# Mutating an antibody Fv against an S1 motif domain

The target is the S1 motif domain of polyribonucleotide nucleotidyltransferase from *Bdellovibrio bacteriovorus*.

Target sequence, whose residues carry no prefix: GKTYKGRIVKIAEFGAFVEILPNTQGLLHISEISNERVRAVSDVLKEGEIIDVKVLEVDRSGRVKLSRK

Starting Fv, numbered sequentially along its heavy (H:) and light (L:) chains: VH: QVQLQQSGPRLVRPSQTLSLTCAISGDSITSSPSILSWIRQSPSRGLEWLGRTLYDRGPTNDYAVSVKSRITVNPDTSRNQFTLQLNSVTPEDTALYYCARVQFDSKILSKVKGFYWGQGTLVTVSS VL: QSALTQPASVSGSPGQSITISCTGTSSDLVDLNYVNWYQQHPDKAPKVLLYEVSKRASGVSSRFSGSKSGNTASLTISGLQAEDQADYHCSSATESHERVFGGGTKLTVL

All structures and outcomes here are computed rather than measured, so they are plausible but unverified predictions.

## H:S106→R

What does a long, positively charged side chain do at this position in CDR-H3?

The mutant ranks about the same as the starting design, which remains the incumbent. H:S106 only grazes the target's R63, and the arginine finds no lasting partner, so there seems to be little to gain or lose.

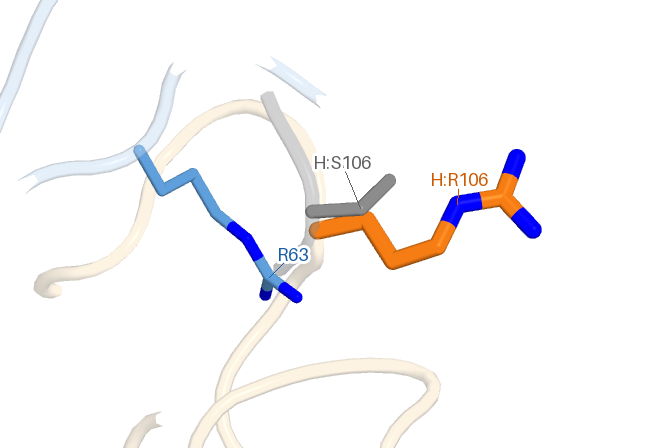
H:S106→R beside target R63, with the old side chain in gray, the new one in orange and the target in blue. The close-ups each come from a single predicted structure, whose polar contacts are dashed; the discussion ignores those that don't recur across predictions.

## H:L109→I

Does it matter where this CDR-H3 side chain branches?

It does: the mutant ranks better and becomes the incumbent. Leucine rests against F17, Q25 and G26 and makes a backbone hydrogen bond with Q25. Isoleucine keeps those neighbors but loses the bond, so the contacts alone do not explain the gain. Branching nearer the backbone may suit the shape of the loop.

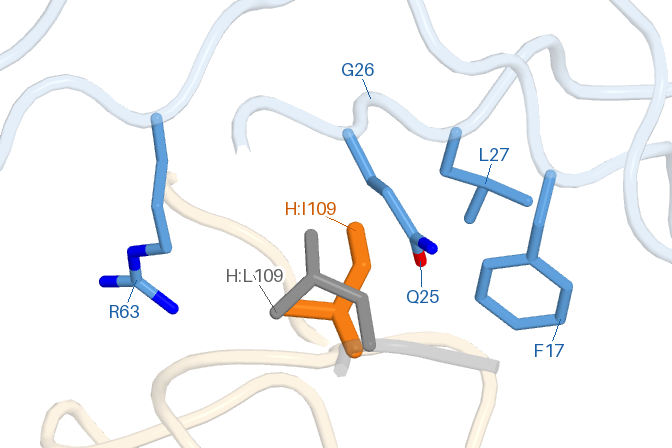
H:L109→I with target F17, Q25, G26, L27 and R63.

## H:P33→T

How does CDR-H1 respond when its proline becomes threonine?

The ranking hardly moves, and proline stays. Both residues make only glancing contact with R63. Threonine frees the backbone and offers a hydroxyl, but neither feature yields a new interaction with the target.

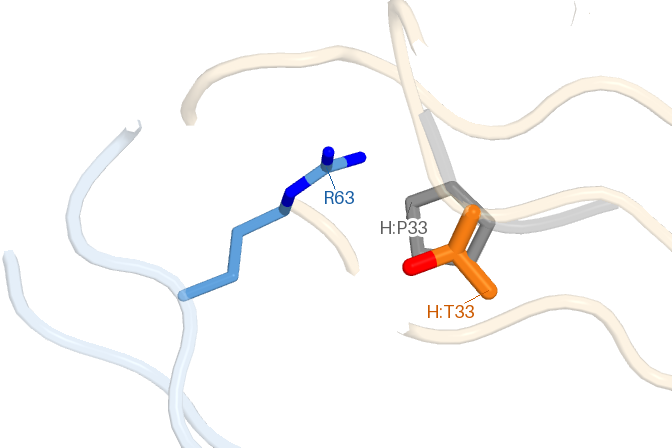
H:P33→T next to target R63.

## L:D28→L

What comes of trading an acid in CDR-L1 for a hydrophobic residue?

This mutant ranks level with the incumbent and is set aside. The aspartate brushes R39, whereas leucine has no persistent contact with the target. Although aspartate and arginine carry opposite charges, their fleeting encounter appears to contribute little.

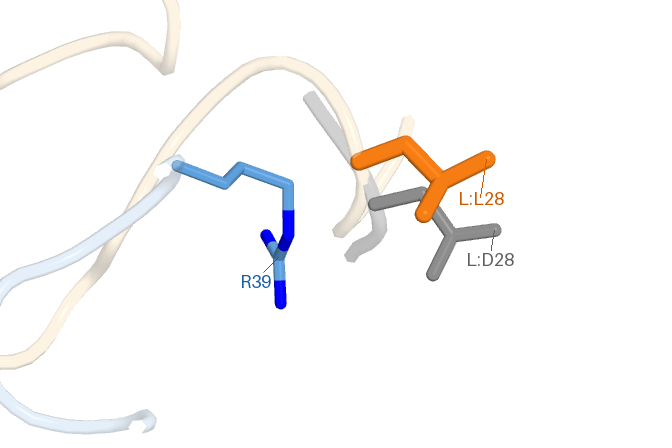
L:D28→L near target R39.

## L:S96→E

What is the effect of another negative charge in CDR-L3?

There is no clear change in rank, so serine is retained. L:S96 has no regular contact with the target, and the longer glutamate just reaches R37. The charges are complementary, but no steady salt bridge forms, which may be why the mutation adds nothing evident.

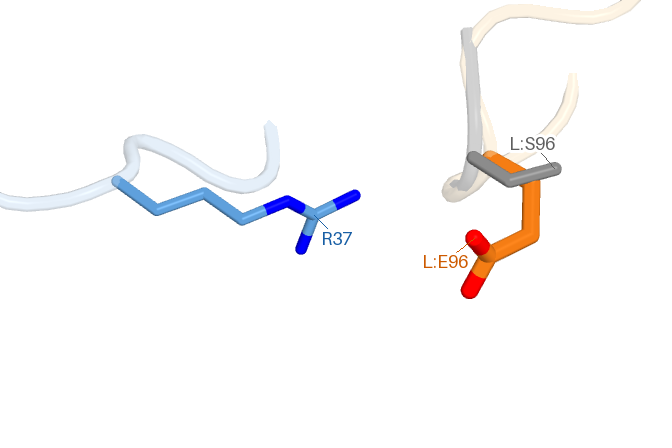
L:S96→E near target R37.

## H:D56→F/H:R57→T

What happens when adjacent charged residues in CDR-H2 give way to phenylalanine and threonine?

The mutant ranks far better, and both mutations pass into the new incumbent. H:D56 only skims L27 and R63, while the phenylalanine settles against F14, F17 and L27. H:R57 lies against D59 and hydrogen-bonds to the backbone of R63; threonine gives up that bond but sits against both residues. Elsewhere, L:H97 gains contact with I30.

An aromatic ring plausibly covers this hydrophobic patch better than a carboxylate, which is costly to strip of water. Removing a positive charge near R63 could also help. Because the mutations arrive together, neither can be given the credit alone.

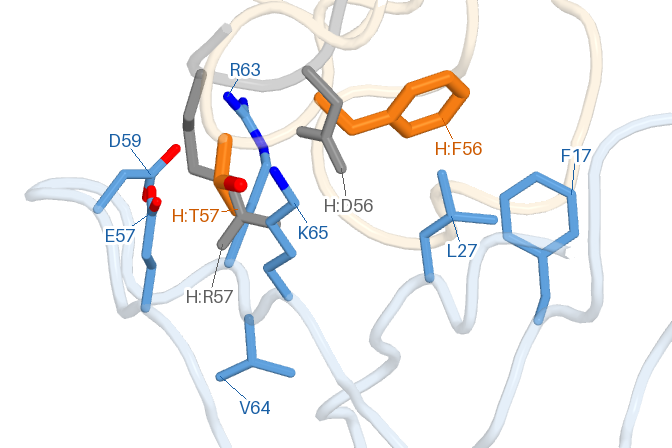
H:D56→F/H:R57→T among target F17, L27, E57, D59, R63, V64 and K65.

## H:T30→S/H:I109→L

How does a smaller hydroxyl residue in CDR-H1 fare alongside a return to leucine in CDR-H3?

The pair ranks worse, and the incumbent stands. Serine preserves the backbone hydrogen bond that H:T30 makes with R63. Leucine keeps F17 and Q25, exchanges G26 for R63 and recovers its backbone bond with Q25. Other backbone bonds shift: H:F56 gains one with R63, while those from H:S31 to R63 and H:S110 to K10 disappear.

The earlier advantage of isoleucine makes leucine the likelier cause, though a contribution from serine cannot be excluded.

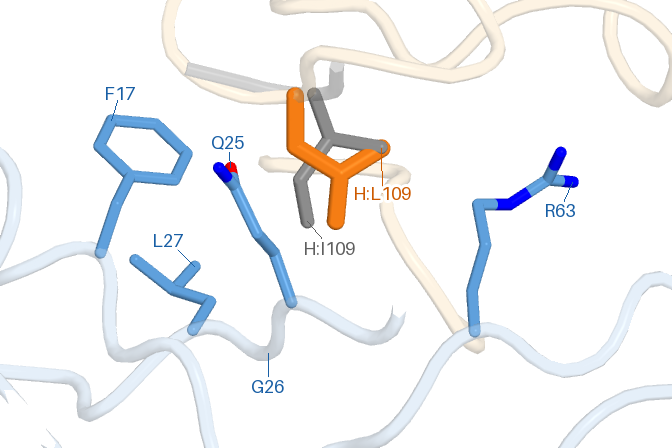
H:I109→L with target F17, Q25, G26, L27 and R63.

## H:S110→V

What follows when this CDR-H3 serine becomes a branched, nonpolar valine?

The result ranks far worse, so serine is kept. H:S110 fits against K10 and F17, makes backbone hydrogen bonds with K10 and Q25, and also bonds to Q25 through its side chain. Valine touches V9 and K10 but retains none of those bonds. H:I109 also loses G26, although H:D62 gains a hydrogen bond with H29.

The likely explanation is that this site needs both a hydroxyl and a side chain small enough to let the backbone approach.

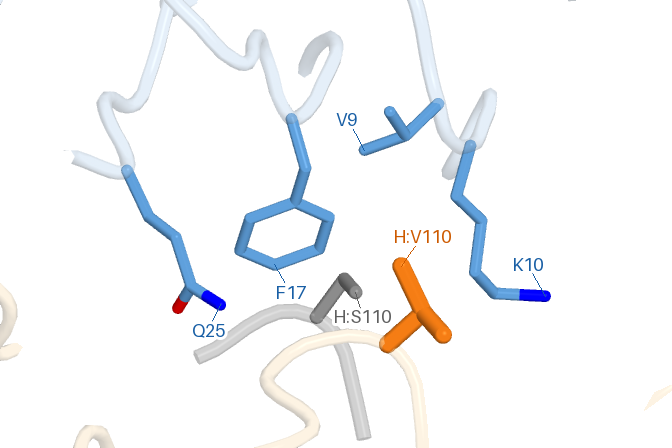
H:S110→V with target V9, K10, F17 and Q25.

## L:Y34→F

What does removing the hydroxyl from this CDR-L1 ring do?

Phenylalanine ranks better and is carried forward. Both rings lie along I11, A12 and E13, so the local contacts offer no clear reason. The hydroxyl may be partly buried without a good partner. In the heavy chain, H:F56 gains a backbone hydrogen bond with R63 and H:T57 comes against E57, suggesting a subtle change in how the Fv sits.

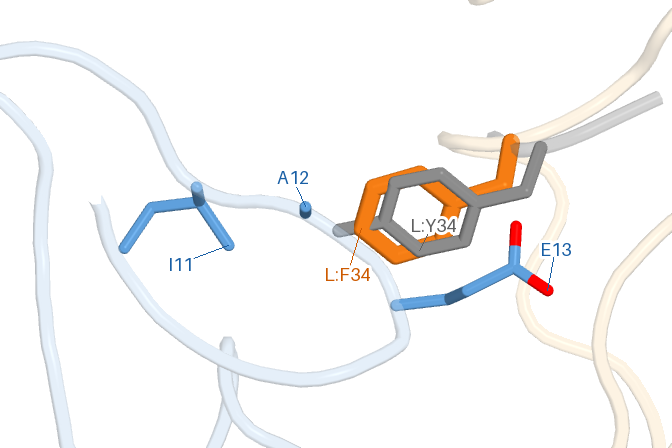
L:Y34→F alongside target I11, A12 and E13.

## L:H97→Y

Does a larger aromatic residue in CDR-L3 change the ranking?

Not appreciably, and the incumbent keeps its histidine. L:H97 makes only light contact with I30, R37, V38 and R39, while tyrosine presses against E13 and I30. Closer contact at one position does not necessarily make a better design.

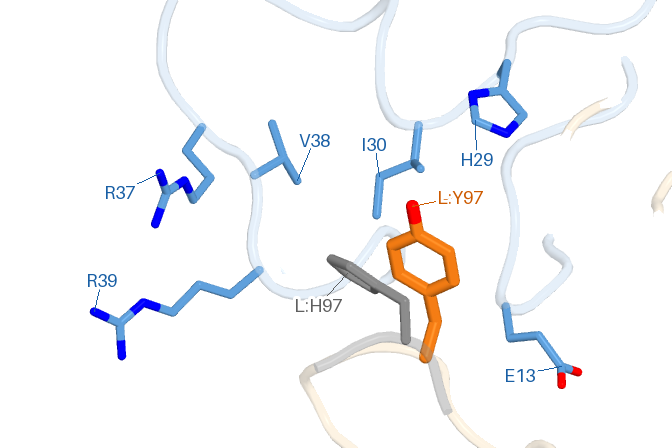
L:H97→Y among target E13, H29, I30, R37, V38 and R39.

## L:D28→E

What if the CDR-L1 acid keeps its charge but grows by a methylene group?

The two designs rank about equally, and aspartate remains. In the current incumbent, L:D28 has a backbone hydrogen bond with R39, whereas glutamate holds no steady contact. As with leucine here, losing touch with R39 seems to cost little.

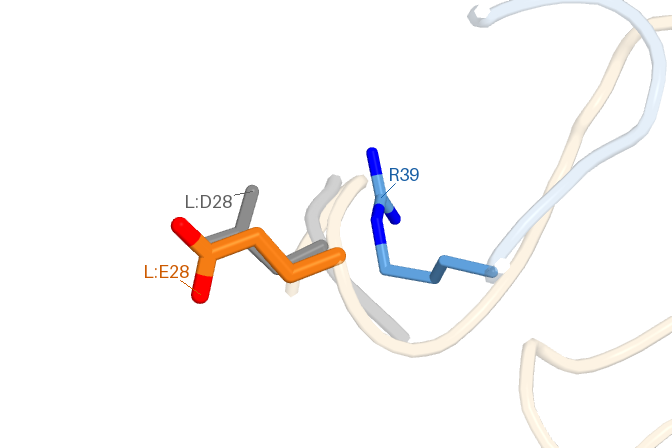
L:D28→E near target R39.

## H:I109→L/L:H97→Y

How do the CDR-H3 leucine and the CDR-L3 tyrosine behave together?

They rank worse than the incumbent, and neither is adopted. Leucine still meets F17 and Q25 but lacks isoleucine's contact with G26. Tyrosine replaces the loose contacts of histidine with a firmer one at I30.

Since L:H97→Y alone is neutral on this same incumbent, leucine is the probable cause. Losing G26 cannot be the whole explanation, because the starting leucine touches G26 and still ranks below isoleucine.

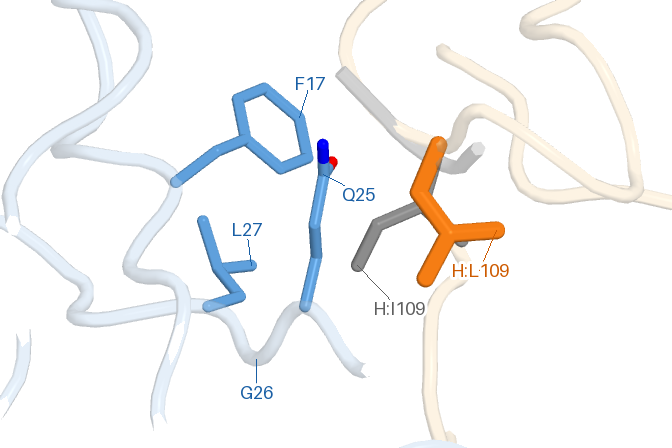
H:I109→L with target F17, Q25, G26 and L27.

## L:R99→H

What happens when the CDR-L3 arginine becomes a shorter, mostly uncharged histidine?

The rank is essentially unchanged, and arginine stays. L:R99 forms a salt bridge with E13, which histidine scarcely reaches. H:R52 also pairs with E13 in the incumbent, and that may make the light-chain bridge dispensable.

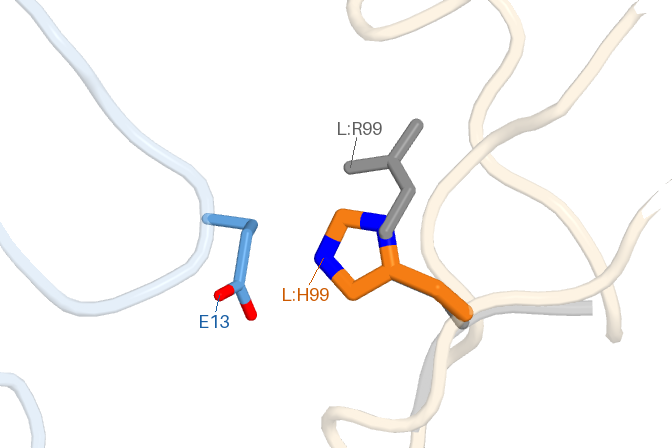
L:R99→H beside target E13.

## H:L54→Y/L:R99→H

Where does that histidine rank when combined with a tyrosine in CDR-H2?

Together they rank far worse, leaving the incumbent in place. Tyrosine contacts F14 as H:L54 does, and histidine replaces the salt bridge to E13 with a hydrogen bond. Nearby, H:F56 loses its contacts with R63 and V64, including the backbone bond with R63, and picks up F17, while H:T57 gains K65.

L:R99→H is neutral alone, which points to H:L54→Y, either by itself or in this combination. The bulkier ring may push CDR-H2 out of its favored position.

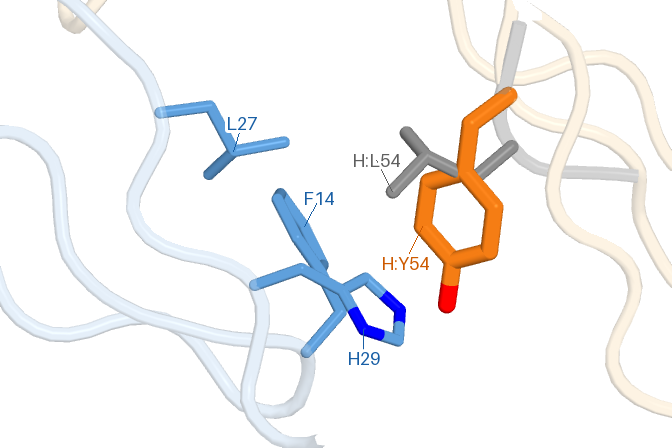
H:L54→Y with target F14, L27 and H29.

## H:T57→F/H:I109→P

What do another phenylalanine in CDR-H2 and a proline in CDR-H3 bring?

This mutant ranks worse and is dropped. H:T57 hydrogen-bonds to E57 and nestles among E57, D59 and R63. Phenylalanine cannot make that bond and lies instead against L27, R63, V64 and K65. Proline keeps F17 and Q25 but lets go of G26. Meanwhile, H:F56 loses V64 and its backbone bond with R63, and H:F104 loses F17.

The new ring may crowd its neighbor, and proline may distort CDR-H3, but their effects cannot be separated here.

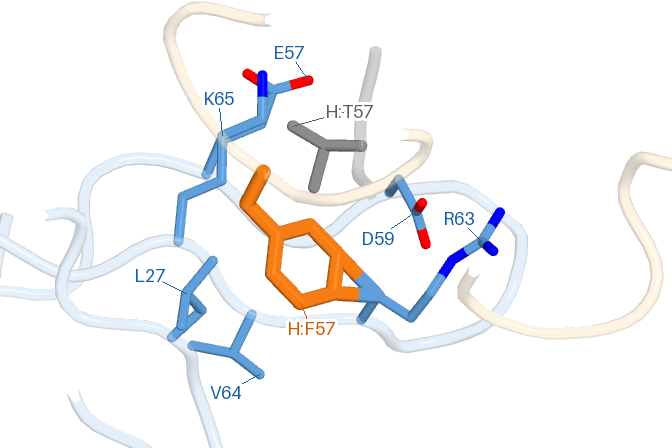
H:T57→F among target L27, E57, D59, R63, V64 and K65.

## H:F104→E

How does a glutamate compare with this CDR-H3 phenylalanine?

It ranks far worse, and phenylalanine is retained. H:F104 lies against the aromatic residues F14 and F17, which glutamate abandons for a salt bridge with K10. The surroundings rearrange: H:P33 trades R63 for F17, H:F56 gains F17 and G26, H:T57 no longer rests on E57, and H:I109 loses Q25.

A surface salt bridge must compete with water, and it apparently cannot repay the lost aromatic packing and the accompanying shifts.

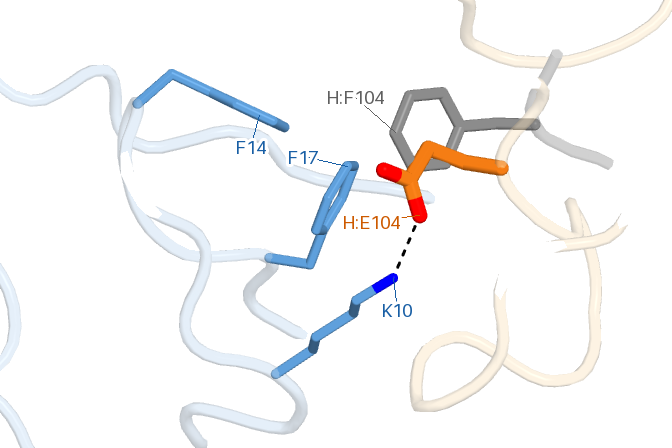
H:F104→E with target K10, F14 and F17.

## L:F34→I

What if this CDR-L1 position is aliphatic instead of aromatic?

Isoleucine ranks worse, so the ring stays. Phenylalanine spans I11, A12 and E13, but isoleucine reaches only E13, and added contact between L:E52 and K10 does not make up the difference. Taken with the tyrosine result, this suggests that the site prefers a broad, flat side chain without a polar tip.

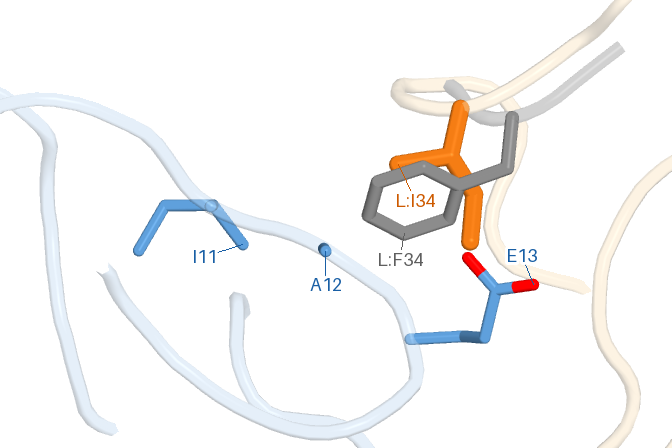
L:F34→I alongside target I11, A12 and E13.

## H:D56→F/H:R57→T/H:L109→I/L:Y34→F

The last incumbent carries these mutations and is the best design overall. It ranks far better than the start, and its interface is predicted with confidence.

Its sequence is: VH: QVQLQQSGPRLVRPSQTLSLTCAISGDSITSSPSILSWIRQSPSRGLEWLGRTLYFTGPTNDYAVSVKSRITVNPDTSRNQFTLQLNSVTPEDTALYYCARVQFDSKIISKVKGFYWGQGTLVTVSS VL: QSALTQPASVSGSPGQSITISCTGTSSDLVDLNFVNWYQQHPDKAPKVLLYEVSKRASGVSSRFSGSKSGNTASLTISGLQAEDQADYHCSSATESHERVFGGGTKLTVL

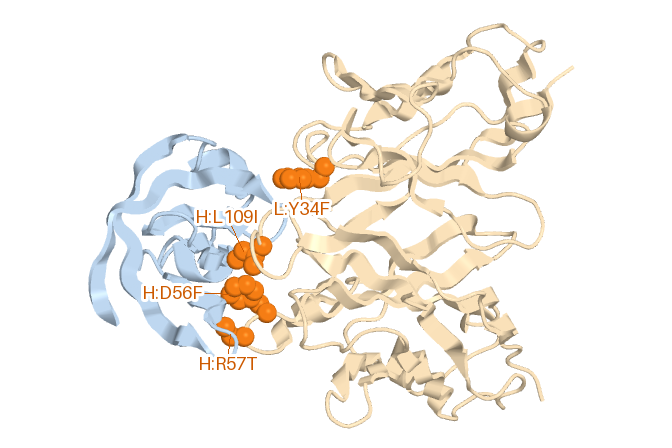
The whole final complex, with the target in pale blue, the binder in pale orange and the side chains that differ from the start as orange spheres.

## What does this target want from a binder?

The predictions favor well-fitted hydrophobic cover for F14, F17 and L27. That means an aromatic H:F104 on F14 and F17, a moderately sized H:L54 against F14, and a β-branched H:I109 across F17, Q25 and G26. They also favor H:F56 and H:T57 as a pair, with the ring against L27, R63 and V64 and the small polar residue bonding to E57. Alongside these, they prefer a small hydroxyl residue at H:S110 for hydrogen bonding around K10 and Q25, and a plain aromatic ring at L:F34 along I11, A12 and E13.

Salt bridges from H:R52 to E13, L:E52 to K10 and L:E95 to R39 are present in the model, but no mutant tests them directly. Single mutations at H:P33, H:S106, L:D28, L:S96, L:H97 and L:R99 make little difference.

The predictions argue most strongly against an acid in place of H:F104, a nonpolar branch in place of H:S110 and, probably, extra bulk at H:L54. They also disfavor isoleucine in place of L:F34, leucine in place of H:I109, and the combination H:T57→F/H:I109→P. Overall, they favor preserving the aromatic packing and its neighboring hydrogen bonds over adding charged side chains.